Client: My target is a bacterial DUF302 domain-containing protein, with this sequence: MTGGSSTMAPHSDRGIIDERSRHSVEQTVQSLTALLHAKGVTLFALVDHSGEAAKIGMTMPPTKLLIFGNPKAGTPLMLAAPSVAIDLPLKILVWEDARGRTWLSYNSPAYLQERHGVPQALLPNIAVVETLARAAGE

The starting design is a nanobody: QVQLVEYGGGSVQAGGYLRLSCVASGSISSIDAMGWYRQAPGKERELVASINDKGSPYYADSVKGRFTISRDNAKNTVYLQMNSLKPEDTAVYYCAALTLGGGPKQYWGQGTQVTVSS

Computed backbone of the complex, before any changes:
């Protein structure tokens, strides 16, 4: 049964894990960037959705997507379950809800495993996303 | 557990340069990255540059090509060479260290003022 467990998290029932952050979106993004760098994980892109909206004169709450990974972790996944490549590199969305609360959201490892048939032995290669999100929100 | 002391702040004219240093002491073997944050009045503290334990640097877009971070492991010291300084670089610069063992933890220095006048 997916998604029946969390009335406190915006998306828990659709293969998305939402972690609450104690910090602003900007501070959370900076913490996550520092964590990725300290672990030697490449930050491939930062997509600033709210900043792009502002460029065309539209307003939305702060919303930023970090896309990150390394081929050491990703290559075995794609060799074993090629379709997982559509959901890689791993990514975390950092965003502010209507009440001003900051969240980190990401595809759950269980969702990715079930969706693509990821072998159990390779689950640690995607589970790092949970560790990073939790740490960045602390 | 980790103590950080910054040196090298001051005032310069736009286009000038400064070099900051940060000396780490205490449980320094646990440090996974060191770097610099800055905070201008009324703004949130922002990450400027970082260097991890393998010597790989990270730079914020606003300073790329102008600032260089480096590390002297023998002296447990991290440097920030700041070239082509602009008035918008004016801030208090804080050295920071990040440890990951036992859960992530960030340590801070006391800060050093950098003022860039036009």
């Amino acid at each position: 049964m997916t998604g029946g467990s969390s009335t406190m998290a915006p998306h828990s029932d659709r293969g998305i894990i939402d972690e609450r952050s104690r910090h602003s979106v900007e501070q959370t993004v900076q913490s996550l960037t520092a964590l990725l760098h300290a672990k030697g994980v490449t930050l491939f892109a930062l997509v600033d959705h709210s900043g792009e909206a502002a460029k065309i004169g539209m307003t939305m709450p702060p919303t930023k997507l970090l896309i990150f990974g390394n081929p050491k972790a990703g290559t075995p996944l794609m060799l074993a379950a090629p379709s997982v490549a559509i959901d890689l590199p791993l990514k975390i969305l950092v965003w502010e809800d209507a009440r001003g609360r900051t969240w980190l959201s990401y595809n759950s490892p269980a969702y990715l495993q079930e969706r693509h048939g990821v072998p159990q032995a390779l689950l640690p290669n995607i589970a790092v996303v949970e560790t990073l999100a939790r740490a960045a929100g602390e | 557990q980790v103590q950080l002391v910054e040196y090298g702040g001051g005032s310069v004219q736009a286009g000038g340069y400064l070099r900051l240093s940060c000396v780490a002491s205490g449980s320094i073997s646990s440090i996974d990255a060191m770097g610099w944050y800055r905070q201008a009045p009324g703004k949130e503290r922002e990450l400027v540059a970082s260097i991890n334990d393998k010597g790989s640097p990270y730079y914020a877009d606003s300073v790329k090509g102008r600032f260089t971070i480096s590390r002297d492991n023998a002296k447990n010291t991290v440097y920030l060479q700041m070239n082509s300084l602009k008035p918008e670089d004016t801030a208090v610069y804080y050295c920071a260290a990040l440890t990951l063992g036992g859960g992530p933890k960030q340590y801070w220095g006391q800060g050093t003022q950098v003022t860039v006048s036009s």

How does it sit on the target?

Consultant: All structures and outcomes here are computed predictions, with nothing measured. Numbering runs sequentially along each chain, without an antibody scheme.

The nanobody lies along a target helix. In its framework, Glu44 hydrogen-bonds to the target's Ser24 and rests against Gln27, while the backbones of Arg45 and Leu47 bond to the target's Gln27 and Gln30, respectively. CDR2 gathers around the target's His37: Ser50 bonds to it, Asn52 bonds to its backbone, Ser56 reaches it through its own backbone, and Tyr58 lies against it and Thr33. Ala33 of CDR1 and Leu98, Leu100 and Pro104 of CDR3 cover a largely nonpolar target patch made of Ala34, Leu35, Ala38, Lys39 and Ala135.

Client: What happens with M34T, Y58W and G101R together?

Consultant: The modelled interface improves, and this candidate becomes the template, the design that further replacements build on. Trp58 meets the target's Thr33 and His37, as the tyrosine does, and its broader ring may cover them more fully. Binder positions 34 in CDR1 and 101 in CDR3 have no lasting target contact before or after. Tryptophan is a plausible contributor, but the three replacements arrive together, so none can take the credit.

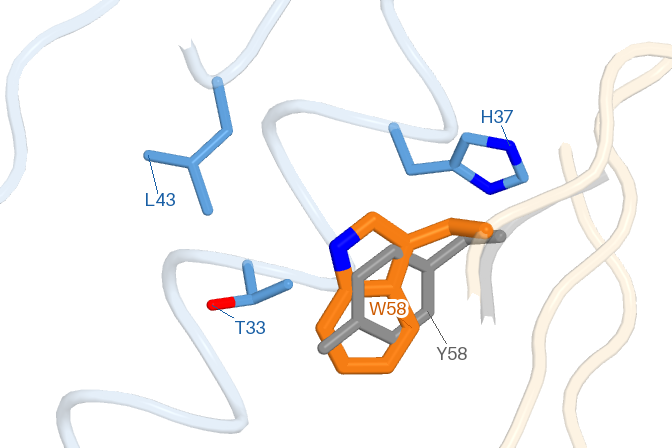
Y58W beside the target's Thr33, His37 and Leu43, with the old side chain gray, the new one orange and target residues blue. These views use one predicted model apiece and draw its polar contacts as dashes; the text counts only contacts that most of the models share.

Client: What about I28T?

Consultant: Predicted binding is about the same, so the template keeps Ile28. Neither isoleucine nor the smaller, more polar threonine makes steady contact with the target from this CDR1 position, which fits the lack of effect.

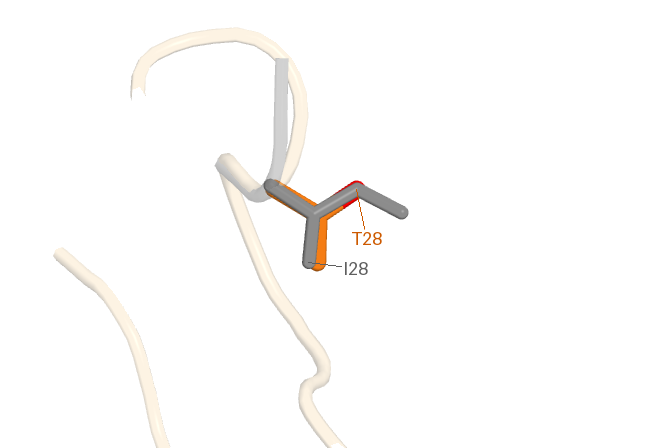
I28T, with no target residue near enough to be drawn.

Client: And N52S with P57T, both in CDR2?

Consultant: Computed binding goes down sharply, and the template stands. Asn52 lies against the target's His37 and bonds to its backbone, whereas Pro57 only grazes that residue. The candidate cannot be placed reliably, so its new contacts are unknown. Serine may be too short to keep the bond, and losing proline may loosen the loop.

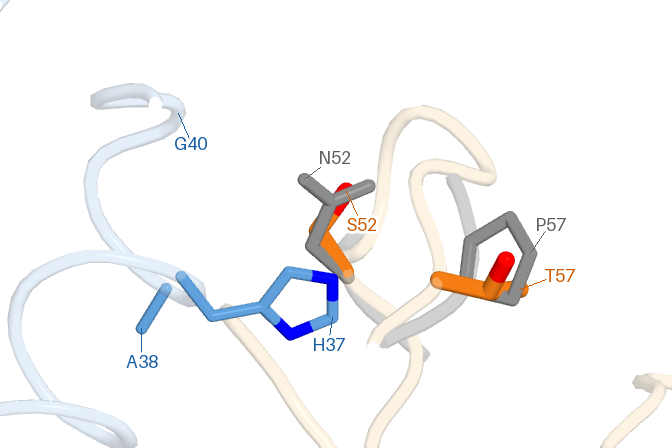
N52S and P57T overlaid on the template's pose, near the target's His37, Ala38 and Gly40.

Client: How does N52Y do by itself?

Consultant: Predicted binding is much weaker, and Asn52 stays. With a single replacement, the loss belongs to this position. No dependable pose emerges, but I infer that a bulky ring cannot reproduce the way the compact amide nestles against the target's His37 and bonds to its backbone.

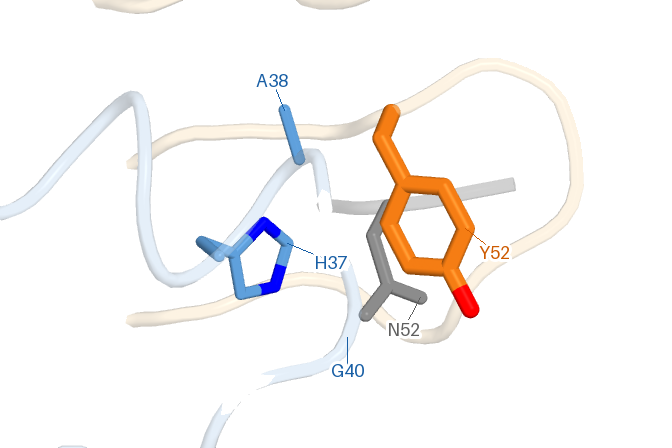
N52Y with the target's His37, Ala38 and Gly40.

Client: Suppose the template takes I51N, L98Y and L100Y.

Consultant: The modelled interface deteriorates badly, so all three are dropped. In the template, Leu98 sits against the target's Ala34, Leu35 and Ala38, and Leu100 against Ala38 and Lys39. Ile51 in CDR2 just brushes the target's His37. The candidate's placement is uncertain. Tyrosines may fit poorly where leucines lie close to the helix, though a polar residue at 51 could also unsettle the nanobody's own core.

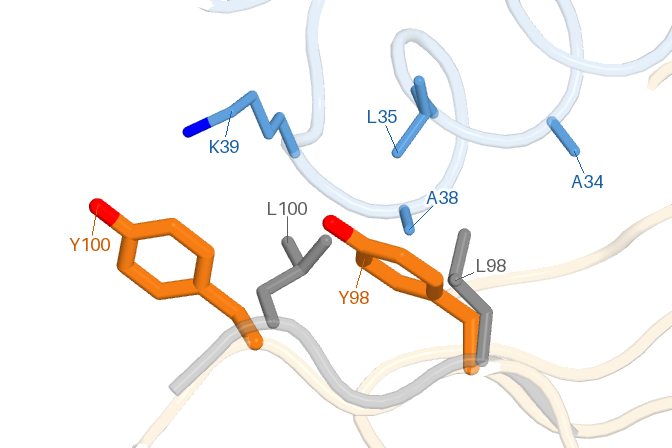
L98Y and L100Y superimposed on the template's pose, by the target's Ala34, Leu35, Ala38 and Lys39.

Client: What do S56G, L98Y and L100F give?

Consultant: A large fall in computed binding, with the template retained. Phenylalanine lacks tyrosine's hydroxyl, yet this combination also leaves the pose unresolved. Flat rings may be poor substitutes for the branched leucines around the target's Ala38. Glycine could in principle keep Ser56's backbone bond to the target's His37, but its flexibility is another possible cost.

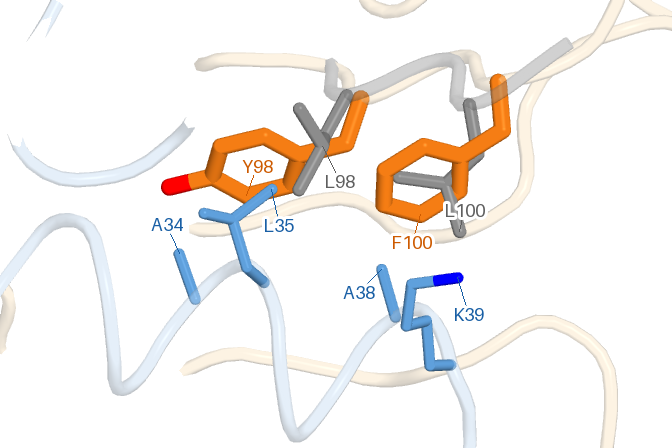
L98Y and L100F laid over the template's pose, with the target's Ala34, Leu35, Ala38 and Lys39.

Client: How about L98Q and L100I?

Consultant: Predicted binding is weaker, and both leucines remain. There is no trustworthy structure to read contacts from. Glutamine would bring a polar amide to the target's nonpolar Ala34, Leu35 and Ala38, while isoleucine branches nearer the backbone and may meet Ala38 and Lys39 differently. Both are close to leucine in size, which suggests that shape or polarity matters too.

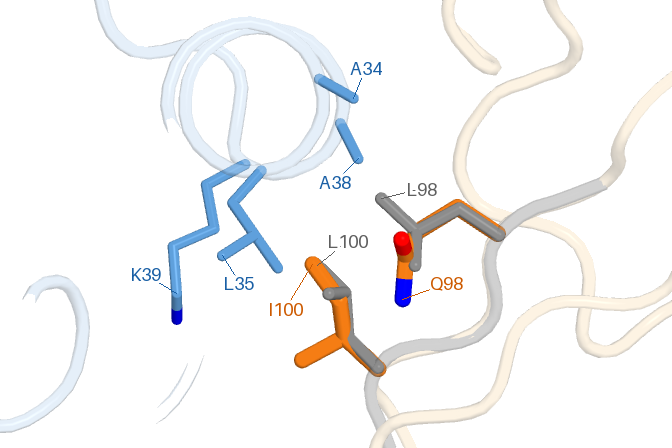
L98Q and L100I set onto the template's pose, beside the target's Ala34, Leu35, Ala38 and Lys39.

Client: What does P104L do?

Consultant: Computed binding goes down, so the template keeps Pro104. That residue rests against the target's Leu35 and Ala135, and with leucine the binder's position becomes doubtful. Since leucine is also nonpolar, proline probably offers something more, such as a compact fit or a restraint on the bend of CDR3.

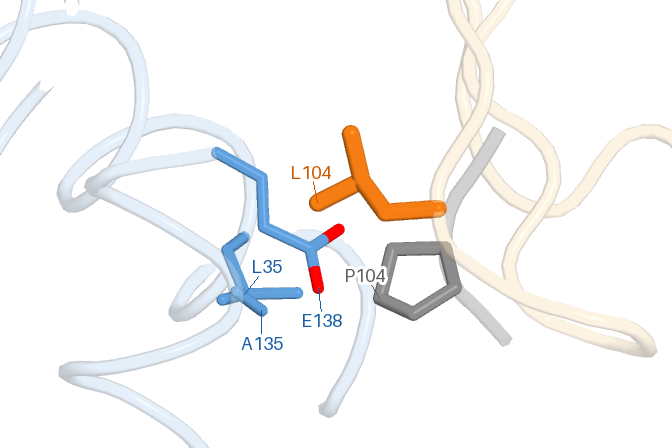
P104L near the target's Leu35, Ala135 and Glu138.

Client: And P57D combined with L100A?

Consultant: The modelled interface deteriorates severely, and neither is kept. Alanine is probably too short to replace Leu100's contact with the target's Ala38 and Lys39. Aspartate swaps a rigid residue at the fringe of the target's His37 for a charged one. With two replacements and no reliable pose, I cannot divide the loss between them.

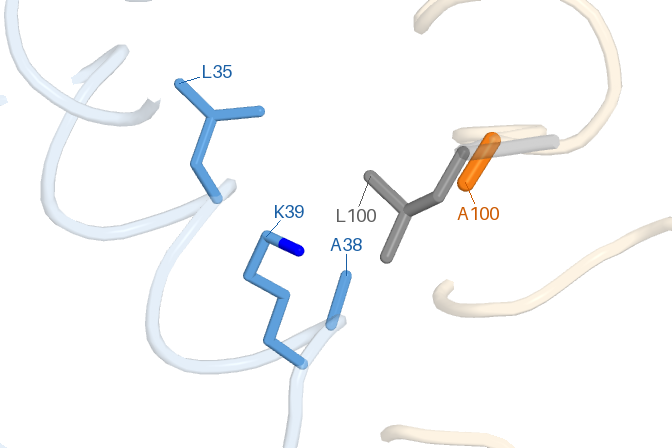
L100A overlaid on the template's pose, with the target's Leu35, Ala38 and Lys39.

Client: What comes of D53S?

Consultant: Predicted binding is stronger, and the candidate becomes the template. Neither aspartate nor serine holds a steady target contact here, so the contacts do not explain the gain. Removing a negative charge beside the binder's Asn52 might help CDR2 settle, but that is conjecture.

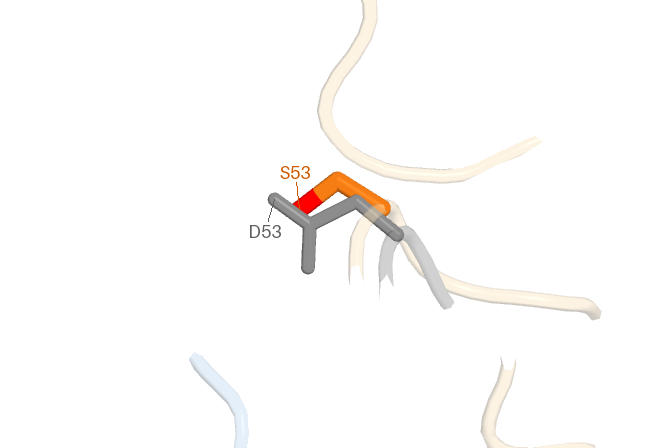
D53S, with no target residue close enough to appear.

Client: How does D32Y fare?

Consultant: Computed binding drops steeply, and Asp32 stays. This CDR1 residue only skims the target's Ala38, yet tyrosine leaves the complex without a convincing arrangement. The ring might crowd that end of the helix, or aspartate might support the loop's shape. A light contact does not guarantee that a position is free to change.

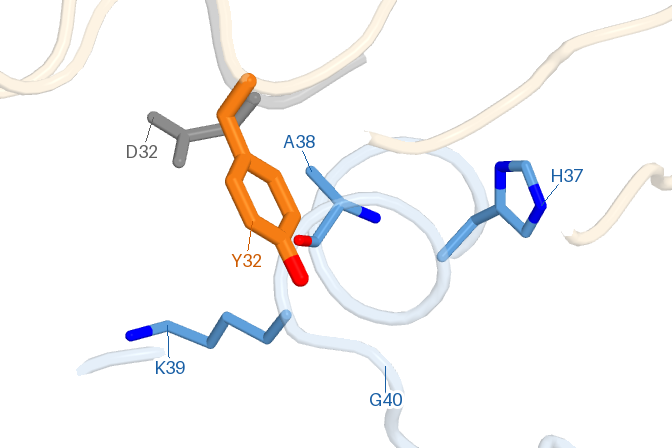
D32Y superimposed on the template's pose, near the target's His37, Ala38, Lys39 and Gly40.

Client: What about S50N, N52Y and L98W?

Consultant: Predicted binding is far weaker, leaving the template as it is. Ser50 and Asn52 both touch and bond to the target's His37, and Leu98 covers its Ala34, Leu35 and Ala38. All three grow larger, and the resulting pose is too uncertain to interpret. N52Y is very costly alone, so this says little about the other two.

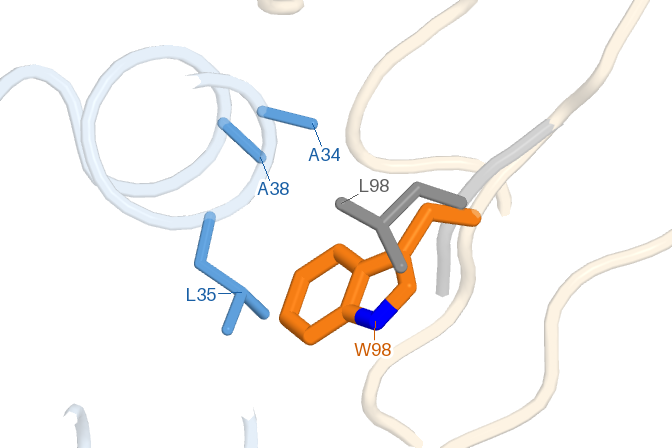
L98W laid over the template's pose, beside the target's Ala34, Leu35 and Ala38.

Client: And I28T paired with Q106Y?

Consultant: The modelled interface improves greatly, and both replacements enter the template. Thr28 still has no steady target contact. In CDR3, Gln106 has none either, but Tyr106 lightly touches the target's Ser31 and Ala34. Because I28T alone makes no clear difference on an earlier template, tyrosine is the likelier cause. Its ring may extend the covered surface or brace CDR3, though so faint a contact hardly explains so large a gain.

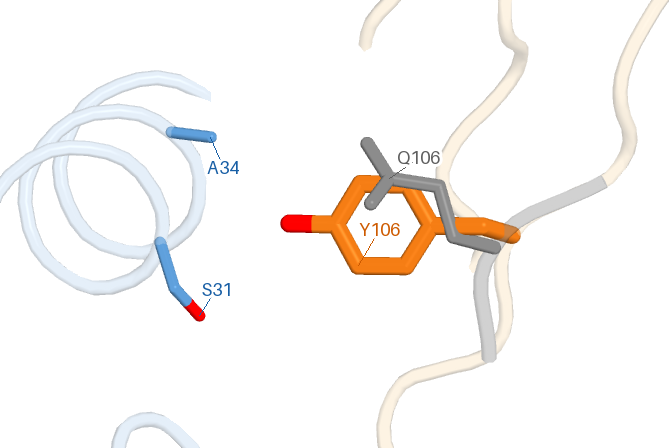
Q106Y with the target's Ser31 and Ala34.

Client: What happens with A33G and L100K?

Consultant: Computed binding goes down a long way, and the template holds. The binder's Ala33 and Leu100 both lie against the target's Ala38. Glycine removes a methyl group from that contact, and lysine would bring a positive charge near the target's Lys39. Either could hurt, but no firm placement is available to show how.

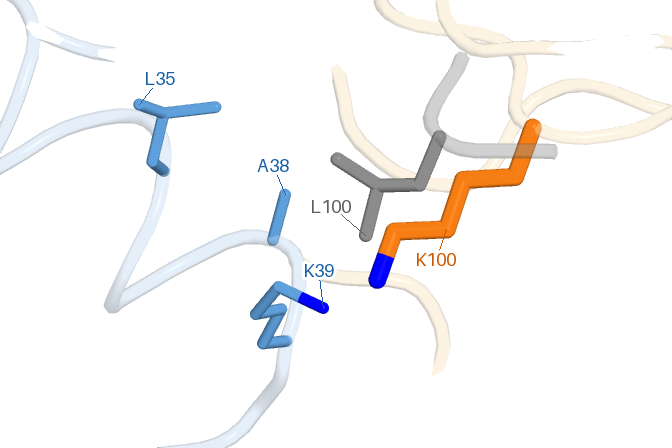
L100K set onto the template's pose, near the target's Leu35, Ala38 and Lys39.

Client: And S50N with N52W?

Consultant: Predicted binding is much weaker, so neither is adopted. Both original residues hydrogen-bond to the target's His37, and the larger pair yields no credible pose. Every candidate lacking Asn52, whether its substitute is smaller or larger, fares badly, which suggests a need for that amide's particular reach. The effect of S50N cannot be separated out.

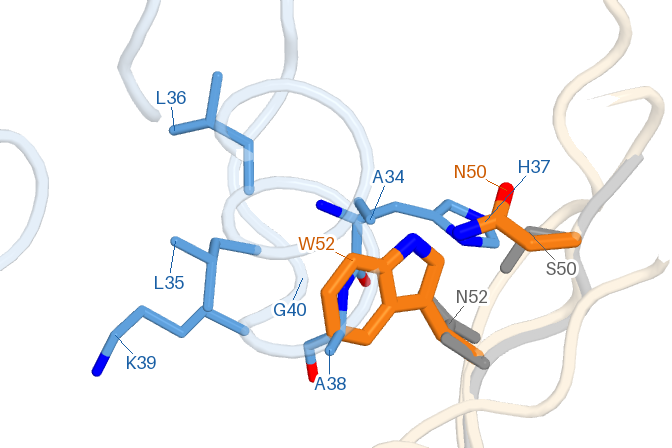
S50N and N52W overlaid on the template's pose, along the target's Ala34 to Gly40.

Client: Which design comes out best overall?

Consultant: The one carrying I28T, M34T, D53S, Y58W, G101R and Q106Y. Its predicted binding is far stronger than the starting design's, and its interface is modelled with confidence. Its sequence is: QVQLVEYGGGSVQAGGYLRLSCVASGSTSSIDATGWYRQAPGKERELVASINSKGSPWYADSVKGRFTISRDNAKNTVYLQMNSLKPEDTAVYYCAALTLRGGPKYYWGQGTQVTVSS

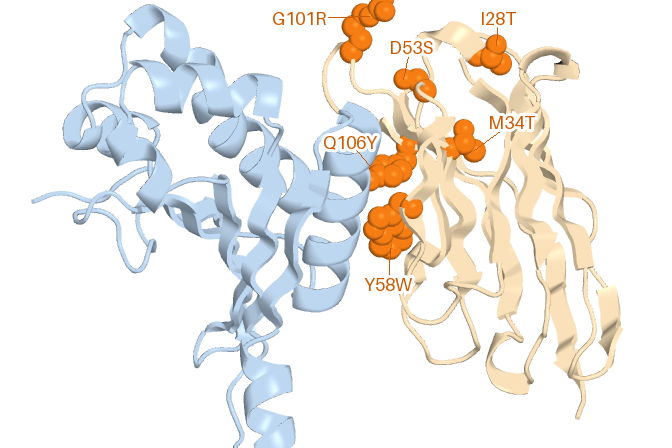
The final complex, with the target pale blue, the binder pale orange and side chains that differ from the start as orange spheres.

Client: So what does this target want from a binder?

Consultant: The predictions favor keeping compact polar side chains around the target's His37, above all the binder's Asn52, alongside Ser50 and the backbone of Ser56, with an aromatic such as Trp58 over His37 and Thr33. On the target's nonpolar patch they favor the binder's small Ala33, branched Leu98 and Leu100, and rigid Pro104, although only Pro104 is replaced in isolation. The framework's Glu44, Arg45 and Leu47 supply hydrogen bonds to the target's Ser24, Gln27 and Gln30, and no candidate tests them.

The predictions disfavor rings at binder positions 32 and 52, leucine at 104, and combinations that make the CDR3 leucines aromatic, polar or tiny. They favor preserving those central contacts and making changes around them, as with Ser53 and, probably, Tyr106.